User: The target is YpgQ, an uncharacterized Bacillus subtilis protein: MKELKQAEQIRTWVQSILTDESSGHDWHHVSRVADLAAYIGEKEKADLFIVETAALVHDLIDVKLPDTVRLSVSEVYDQLVFFGVGKENADRVIHIITRMSFRDRGKLAKEPLSIEGKAVQDADRLDAIGAVGIARAFMFAGAKGHGLYGDEQSAYAHFFHKLLRLKDMMNTDTARELAEERHNFMLQFVRQLEKDIPGIDAETS

The starting design is a 92-residue minibinder: SVEEFRRELREIIEEGGDPMVQLIRALTAAYRAIRREGYEDEALKRAWRRFLRRATPDTLRVLADALRRVAERRGSEELVEGVEEIKREYLD

Computed backbone of the complex, before any changes:
Amino acid sequence: MKELKQAEQIRTWVQSILTDESSGHDWHHVSRVADLAAYIGEKEKADLFIVETAALVHDLIDVKLPDTVRLSVSEVYDQLVFFGVGKENADRVIHIITRMSFRDRGKLAKEPLSIEGKAVQDADRLDAIGAVGIARAFMFAGAKGHGLYGDEQSAYAHFFHKLLRLKDMMNTDTARELAEERHNFMLQFVRQLEKDIPGIDAETS
Amino acid sequence: SVEEFRRELREIIEEGGDPMVQLIRALTAAYRAIRREGYEDEALKRAWRRFLRRATPDTLRVLADALRRVAERRGSEELVEGVEEIKREYLD
Repeated sequence: MKELKQAEQIRTWVQSILTDESSGHDWHHVSRVADLAAYIGEKEKADLFIVETAALVHDLIDVKLPDTVRLSVSEVYDQLVFFGVGKENADRVIHIITRMSFRDRGKLAKEPLSIEGKAVQDADRLDAIGAVGIARAFMFAGAKGHGLYGDEQSAYAHFFHKLLRLKDMMNTDTARELAEERHNFMLQFVRQLEKDIPGIDAETS
Repeated sequence: SVEEFRRELREIIEEGGDPMVQLIRALTAAYRAIRREGYEDEALKRAWRRFLRRATPDTLRVLADALRRVAERRGSEELVEGVEEIKREYLD
């Protein structure tokens, strides 16, 4: 099928952009988000081509990527069209990833996400919680030189500041069901961490 | 390593499938092999970045030519042969 070929081309291209020999973590995140988004999209009766495509390219425009790999919105659009994605479908994908990525989401949030966009956003948030989310949170803290606990920049503080709030931000019923189990696992982990480190939440100054 | 690249290239060709997908995979594998060997080259880096920003037959052909030139300059016969096979399979 034409869309299956397009999806394969897009996946391979994104993998080249995001995968390096020492890491592969950025590609693995995108791959997991694409799989979760497709699952949610199927249950929510979304257009799976749009869901998968948006999930695959959603991080390519992110300001957190190095300039050597980050793409502009027009570069993503042009490549989708080159792979044969119709203009209408390319516009739908661009609409999703720009509403997900830009720091001025307040200005763009006036237009609600499509069901496809909701599936992708929910999948992205789900990858930040549960067992994977715990692992990612500590890897991120380590990369930033942040400690395990003891201040507001710590991995421990990040659970309360953001990660434990994500369950309540899900857009779809399917994602809310998935988020419940992942959220509860994180609570168990945090509770154990608090037992193992008495006073973990004490002020340091 | 070059040996890992040649094994991966055989697998890519044997799988068949969409020529554009297989070409991107094959050239990415060659690029990674050259980097693992420490064969840094500014023209190759530019060709790679152009490809990442726009994956078309034209940018992939430029990348293949750059890969071949670096492999030849460094005396890696197996890398040269691999890139030439990619060009024959997908770019001729």

Where does it sit?

Model: It covers a mostly helical site that includes target Thr12, Trp13, Ser16, Gln79 and Phe82, mainly using its second and third helices and nearby loops. All structures and outcomes here are computed predictions, untested by experiment.

User: The first mutant carries M20L, R35K and T56R in the binder. What happens?

Model: Met20 grazes target Gln9, Phe82 and Phe83, Arg35 has no stable contact, and Thr56 rests on target Phe82. Predicted affinity falls sharply, and the start remains the incumbent, the best design so far. The mutant cannot be placed reliably, so contacts offer no explanation.

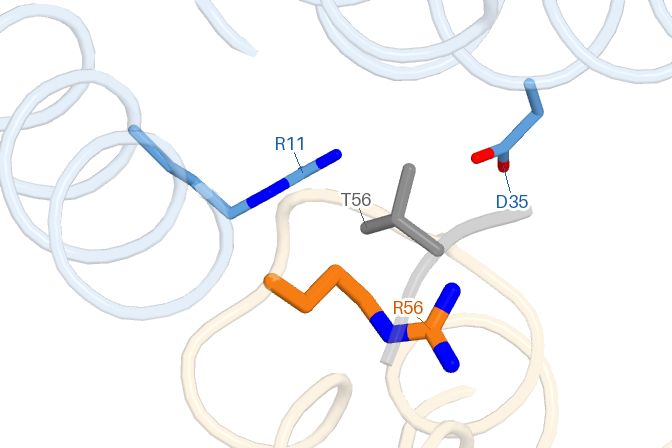
T56R with target Arg11 and Asp35, the old binder overlaid on the new pose (old side chain gray, new orange, target blue). Here and below, any dashes link polar atoms that lie close in one sampled model; the discussion ignores those that don't recur across predictions.

User: What about I24H with T56Y?

Model: Ile24 lies against target Thr12, and Thr56 against target Phe82. Predicted binding is much weaker, with no dependable pose. Histidine may suit the snug spot beside Thr12 poorly, but the two substitutions cannot be separated.

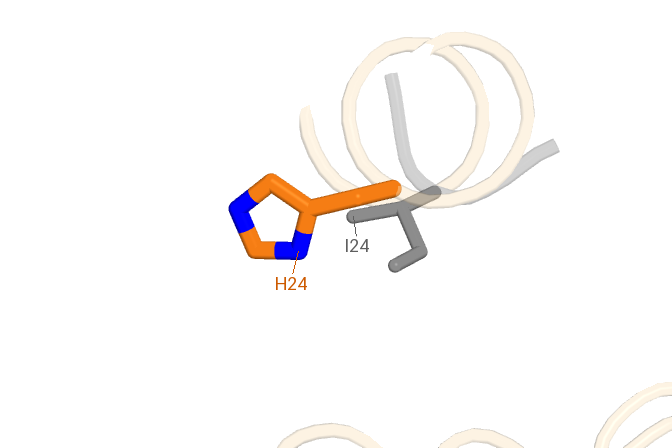
I24H, with the old binder overlaid on the new pose and no target residue near enough to draw.

User: And V21D, R32K and T56K?

Model: Val21 nestles among target Glu8, Gln9 and Thr12, while Arg32 skims target Glu21 and Thr56 meets target Phe82. The set is predicted to be strongly deleterious. No convincing complex forms, perhaps because aspartate brings a negative charge close to Glu8.

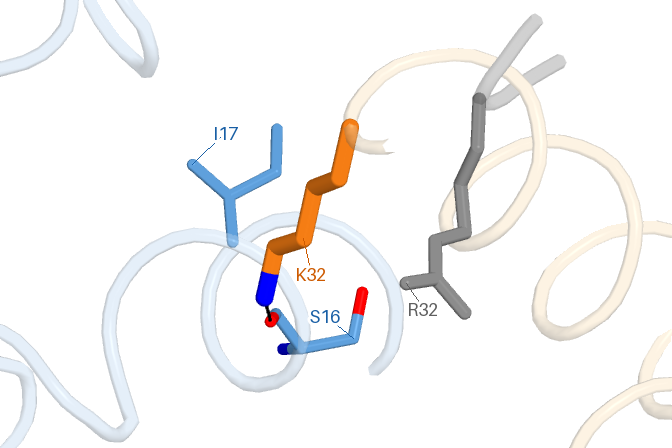
R32K with target Ser16 and Ile17, the old binder overlaid on the new pose.

User: How do I24T, R53H and T56L fare?

Model: Ile24 and Thr56 touch target Thr12 and Phe82, respectively. Arg53 forms a salt bridge with target Glu75 and a hydrogen bond to the backbone of target Asp67. These substitutions are expected to hurt badly, and the pose becomes uncertain. Histidine, shorter and mostly uncharged, probably cannot replace those arginine contacts.

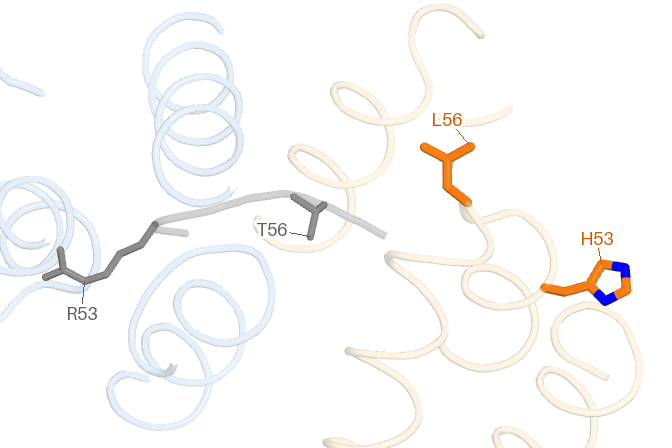
R53H and T56L, with the old binder overlaid on the new pose and no target residue in range.

User: What do R32K, A33V, L52R and T56R do?

Model: Arg32 skims target Glu21, Ala33 has no lasting contact, and Thr56 meets target Phe82. Leu52 leans on target Ile17 and makes a backbone hydrogen bond to target Trp13. Predicted affinity rises, making this the incumbent.

Binder Arg52 keeps both contacts, reaches target Val69 and hydrogen-bonds to the Ile17 backbone. Binder Arg56 stays on Phe82 and adds a hydrogen bond to target Gln79. Binder Lys32 only brushes target Thr19, and binder Thr28 loses its bond to target Ser16. Arginine's long stem and polar tip plausibly allow packing and bonding together, though no substitution is isolated, and T56R also appears in the first mutant.

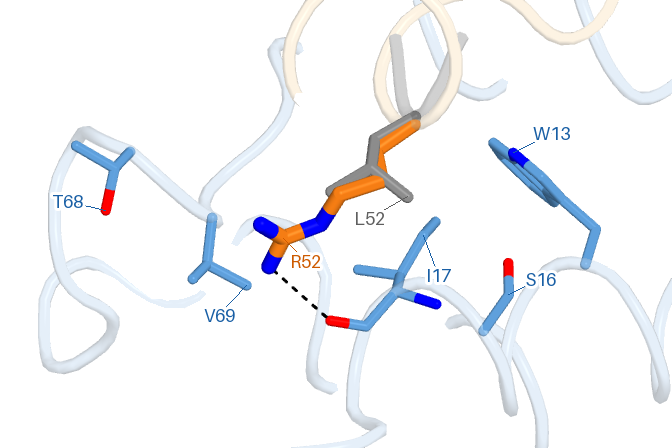
L52R with target Trp13, Ser16, Ile17, Thr68 and Val69.

User: From there, what about I24T, R52V and R56L?

Model: Ile24 touches target Thr12, and the two arginines hold the contacts just described. The modelled interface deteriorates severely, leaving no credible pose. Valine and leucine lack arginine's reach and side-chain hydrogen bonds, although I24T may also contribute.

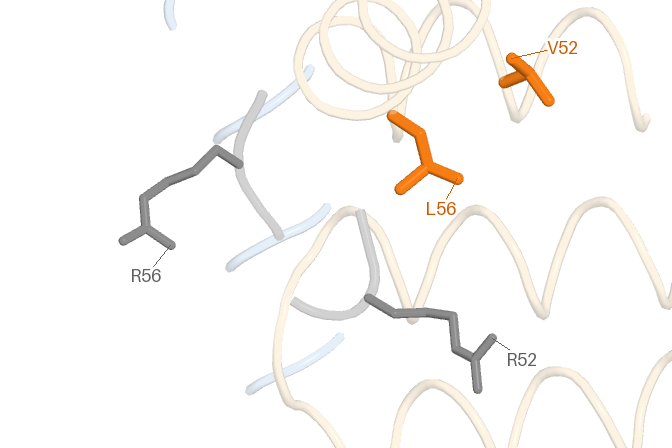
R52V and R56L, with the old binder overlaid on the new pose and no target residue nearby.

User: And R36E, D41N and R54S?

Model: Of these, only Arg54 reaches the target, grazing its Gln79. Predicted binding is slightly weaker. Ser54 still grazes Gln79, but binder Asp18 loses its salt bridge to target Lys5 and binder Arg56 its bond to Gln79. Those losses may outweigh added packing on target Trp13 and Thr19.

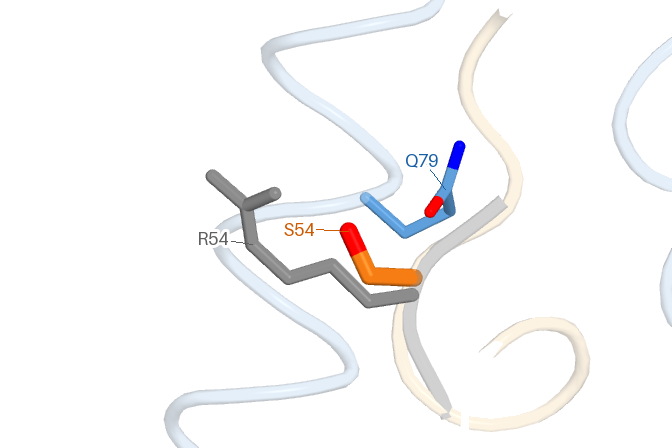
R54S with target Gln79.

User: What comes of R35K with Y90F?

Model: In the incumbent, Arg35 lies against target Asp20 and forms a salt bridge with it, while Tyr90 has no stable target contact. The pair is predicted to be neutral and is not kept. Lys35 preserves the bridge, suggesting that either positive side chain serves.

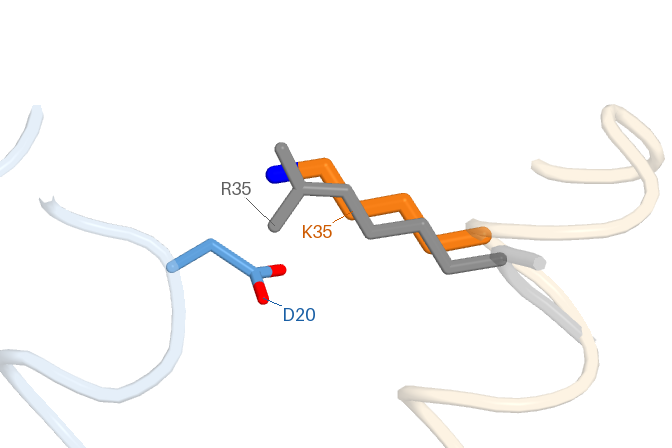
R35K with target Asp20.

User: How about I24V, R54S and R56K?

Model: Ile24 meets target Thr12, Arg54 grazes target Gln79, and Arg56 bonds to Gln79 while resting on target Phe82. Predicted affinity falls steeply. Val24 and Lys56 keep their packing partners, but the Gln79 bond disappears, as does binder Arg53's bond to target Asp67. Shorter side chains may fit less well, though these contacts hardly explain so large a drop.

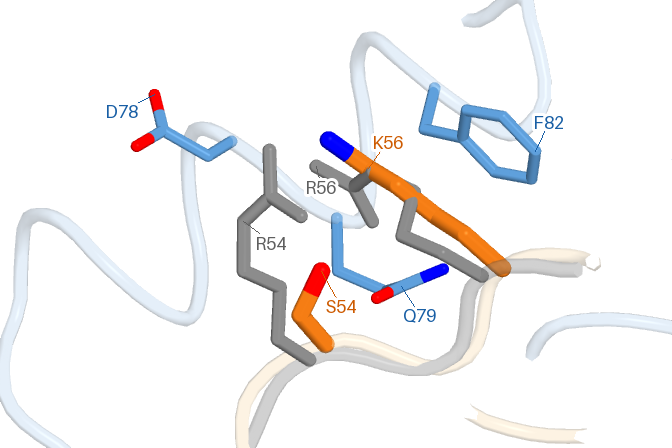
R56K and R54S with target Asp78, Gln79 and Phe82.

User: What if R56K comes with E15S, D58S and A71L?

Model: Only Arg56 steadily engages the target, at its Gln79 and Phe82. This combination is expected to hurt. Lysine again keeps Phe82 and misses Gln79, and a new salt bridge from binder Arg54 to target Asp78 apparently fails to compensate. The other substitutions could also affect the binder's own helices.

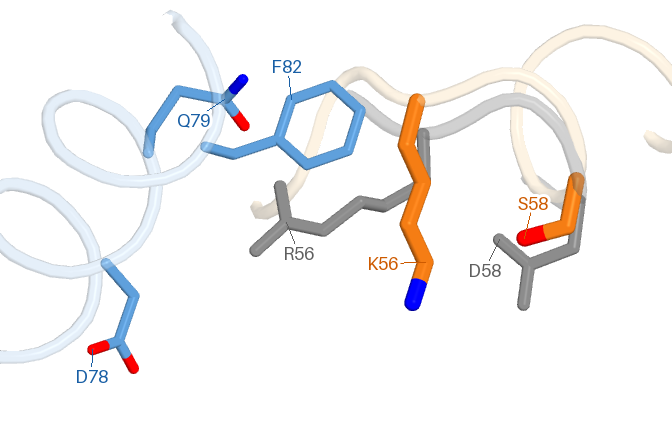
R56K and D58S with target Asp78, Gln79 and Phe82.

User: And M20L with R35K?

Model: Met20 now sits against target Phe82, and Arg35 pairs with target Asp20. The modelled interface improves slightly, and both substitutions carry forward. Leu20 settles against target Phe83, while Lys35 holds Asp20. Since R35K looks neutral alongside Y90F, leucine's fit against the aromatic ring is the likelier cause, though it is not isolated.

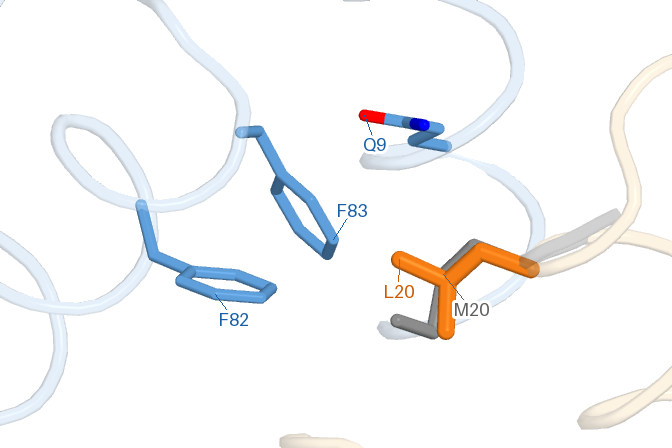
M20L with target Gln9, Phe82 and Phe83.

User: What follows from L20V, R49H and P57M?

Model: Leu20 contacts target Phe83, while Arg49 and Pro57 lightly touch target Thr68 and Phe82, respectively. Predicted binding is far weaker. Val20 scarcely reaches Phe83, His49 has no stable partner, and Met57 only skims Phe82. Binder Arg56 switches its bond from target Gln79 to the backbone of target Asp78. Losing proline's rigidity may loosen the adjoining binder loop.

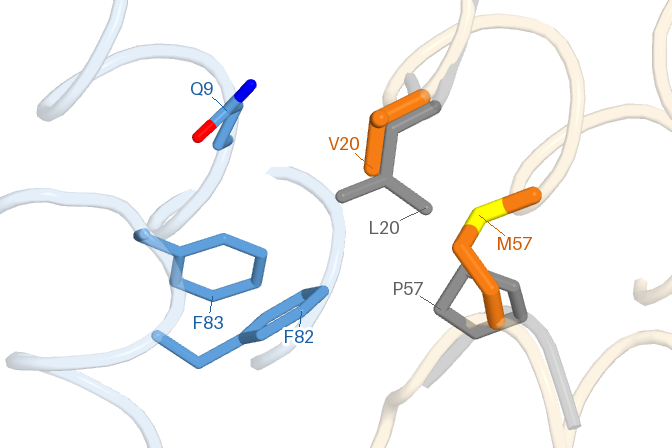
L20V and P57M with target Gln9, Phe82 and Phe83.

User: Suppose L20V comes with Y31R and F51Y?

Model: Leu20 contacts target Phe83, Tyr31 brushes target Asp20, and Phe51 lies on target Ser16. Predicted affinity rises a little, giving a new incumbent. Arg31 forms a salt bridge with Asp20, and Tyr51 hydrogen-bonds to Ser16 while also pressing against target Trp13. These gains plausibly offset Val20's looser contact.

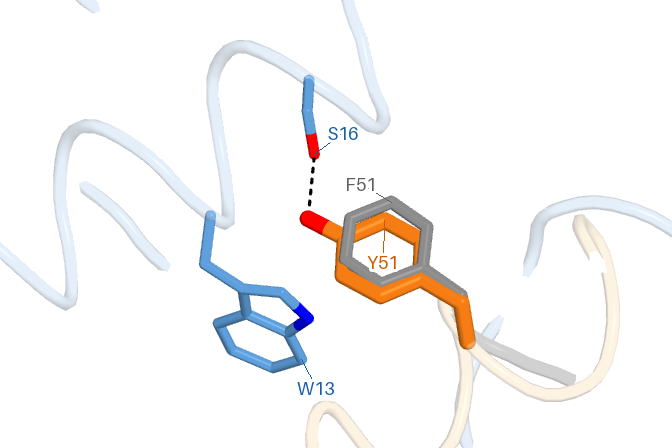
F51Y with target Trp13 and Ser16.

User: What about V21H and T28I?

Model: Val21 sits among target Glu8, Gln9 and Thr12, and Thr28 just reaches target Ser16. The pair is predicted to be highly deleterious. His21 gains a hydrogen bond to Thr12 and Ile28 rests on Ser16, but binder Ile24 comes off Thr12 and binder Asp18 loses its bridge to target Lys5. The added bulk may push neighbors out of place.

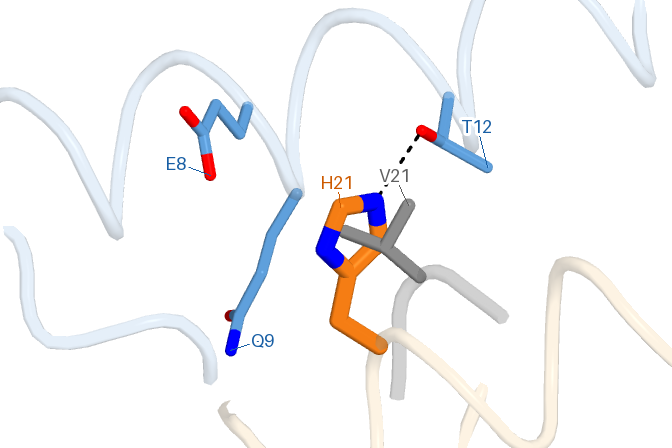
V21H with target Glu8, Gln9 and Thr12.

User: And V20E, Y51F and A71G?

Model: Val20 skims target Gln9 and Phe83, Tyr51 engages target Trp13 and Ser16, and Ala71 has no steady partner on the target. The modelled interface deteriorates greatly. Glu20 bonds to Gln9 but puts a charge against Phe83, and Phe51 loses the Ser16 bond and Trp13 packing. Either could be costly, and glycine may also destabilize its helix.

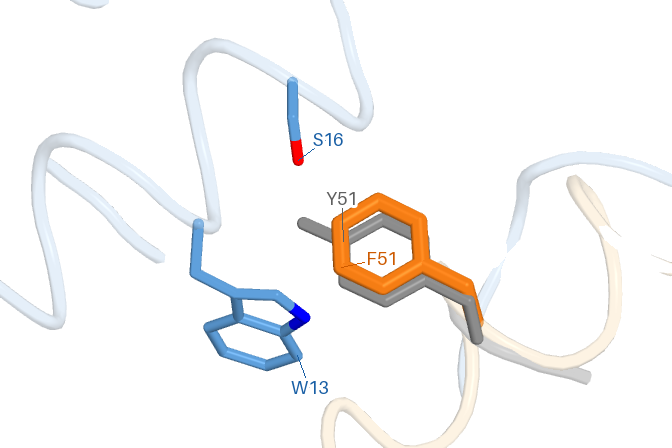
Y51F with target Trp13 and Ser16.

User: How do W48I, R54S and S76L fare?

Model: Trp48 rests on target Ser16, Arg54 grazes target Gln79, and Ser76 makes no lasting contact. The set is expected to help slightly and becomes the incumbent. Neither Ile48 nor Leu76 holds the target, and Ser54 still grazes Gln79. Binder Arg52 leaves target Val69, and binder Arg56 loses its Gln79 bond, so the contacts do not explain the gain.

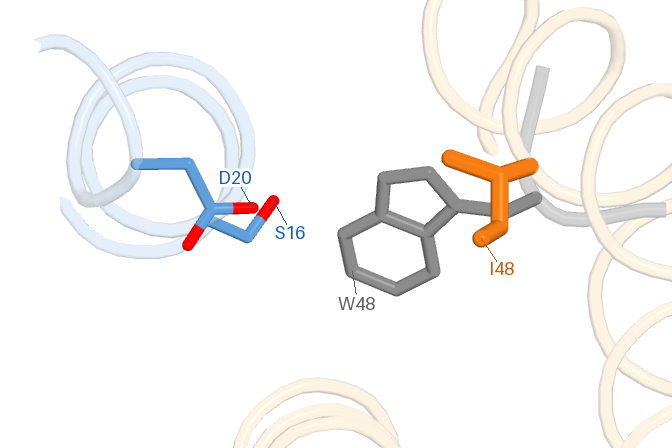
W48I with target Ser16 and Asp20.

User: What do V21T, I24S, R31H and K35R do?

Model: Val21 and Ile24 both cover target Thr12, while Arg31 and Lys35 pair with target Asp20. Predicted affinity falls heavily, and no trustworthy pose emerges. Making the hydrophobic pair polar and removing the charge at binder position 31 are both plausible causes.

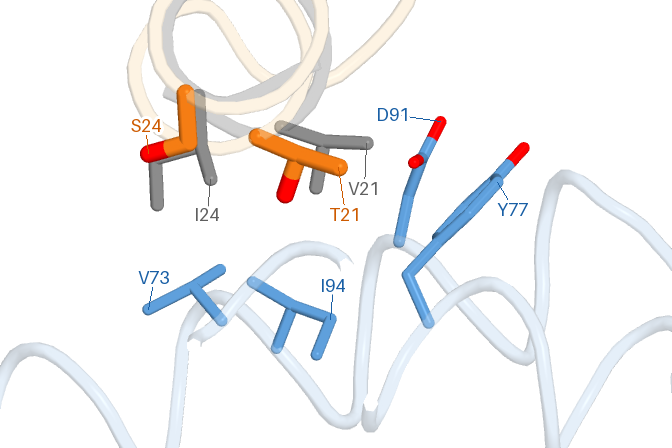
V21T and I24S with target Val73, Tyr77, Asp91 and Ile94, the old binder overlaid on the new pose.

User: And V21H, R53N and A55M?

Model: Val21 contacts target Glu8, Gln9 and Thr12, and Arg53 lies along target Glu75. Ala55 tucks against target Trp13, with a backbone hydrogen bond to target Gln79. Predicted binding is much weaker, without a reliable placement. Histidine and methionine may overcrowd spots suited to small residues, while asparagine may fall short of Glu75.

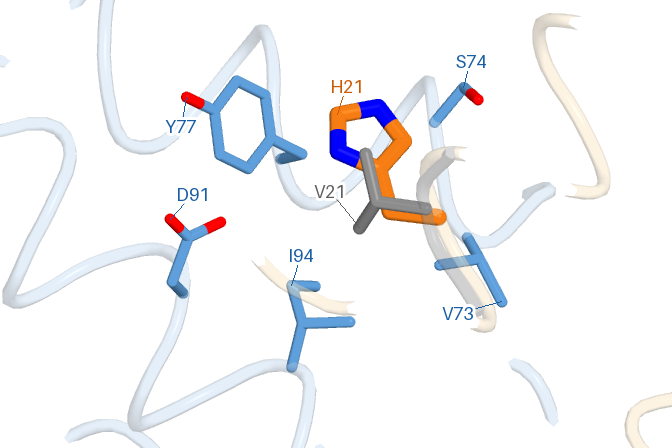
V21H with target Val73, Ser74, Tyr77, Asp91 and Ile94, the old binder overlaid on the new pose.

User: Which design comes out best overall?

Model: The incumbent, whose predicted binding is far stronger than the start's, carries M20V, Y31R, R32K, A33V, R35K, W48I, F51Y, L52R, R54S, T56R and S76L: SVEEFRRELREIIEEGGDPVVQLIRALTAARKVIKREGYEDEALKRAIRRYRRSARPDTLRVLADALRRVAERRGLEELVEGVEEIKREYLD

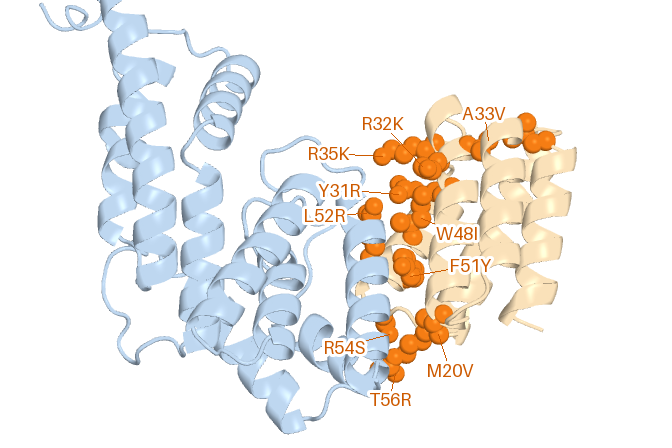
The whole final complex, with the target pale blue, the binder pale orange and side chains that differ from the start as orange spheres.

User: What does this target want from a binder?

Model: Because the substitutions come in groups, each preference is an inference. The predictions favor compact hydrophobic side chains, Val21 and Ile24, over target Thr12. They also favor complementary charges, with binder Asp18 beside target Lys5 and positive residues at binder positions 31 and 35 facing target Asp20.

At the center, they favor binder Tyr51, offering a ring and hydroxyl to target Trp13 and Ser16, and a small Ala55 against Trp13. Long arginines at binder positions 52, 53 and 56 lie on target Ile17, Glu75 and Phe82, respectively, with binder Pro57 also on Phe82. The bond from Arg56 to target Gln79 appears dispensable.

The predictions disfavor mutants with polar or bulky residues at binder position 21, smaller or polar ones at 24, shorter ones at 53, lysine at 56, or methionine at 55 or 57. An added hydrogen bond is not expected to help if the packing and salt bridges around it are lost.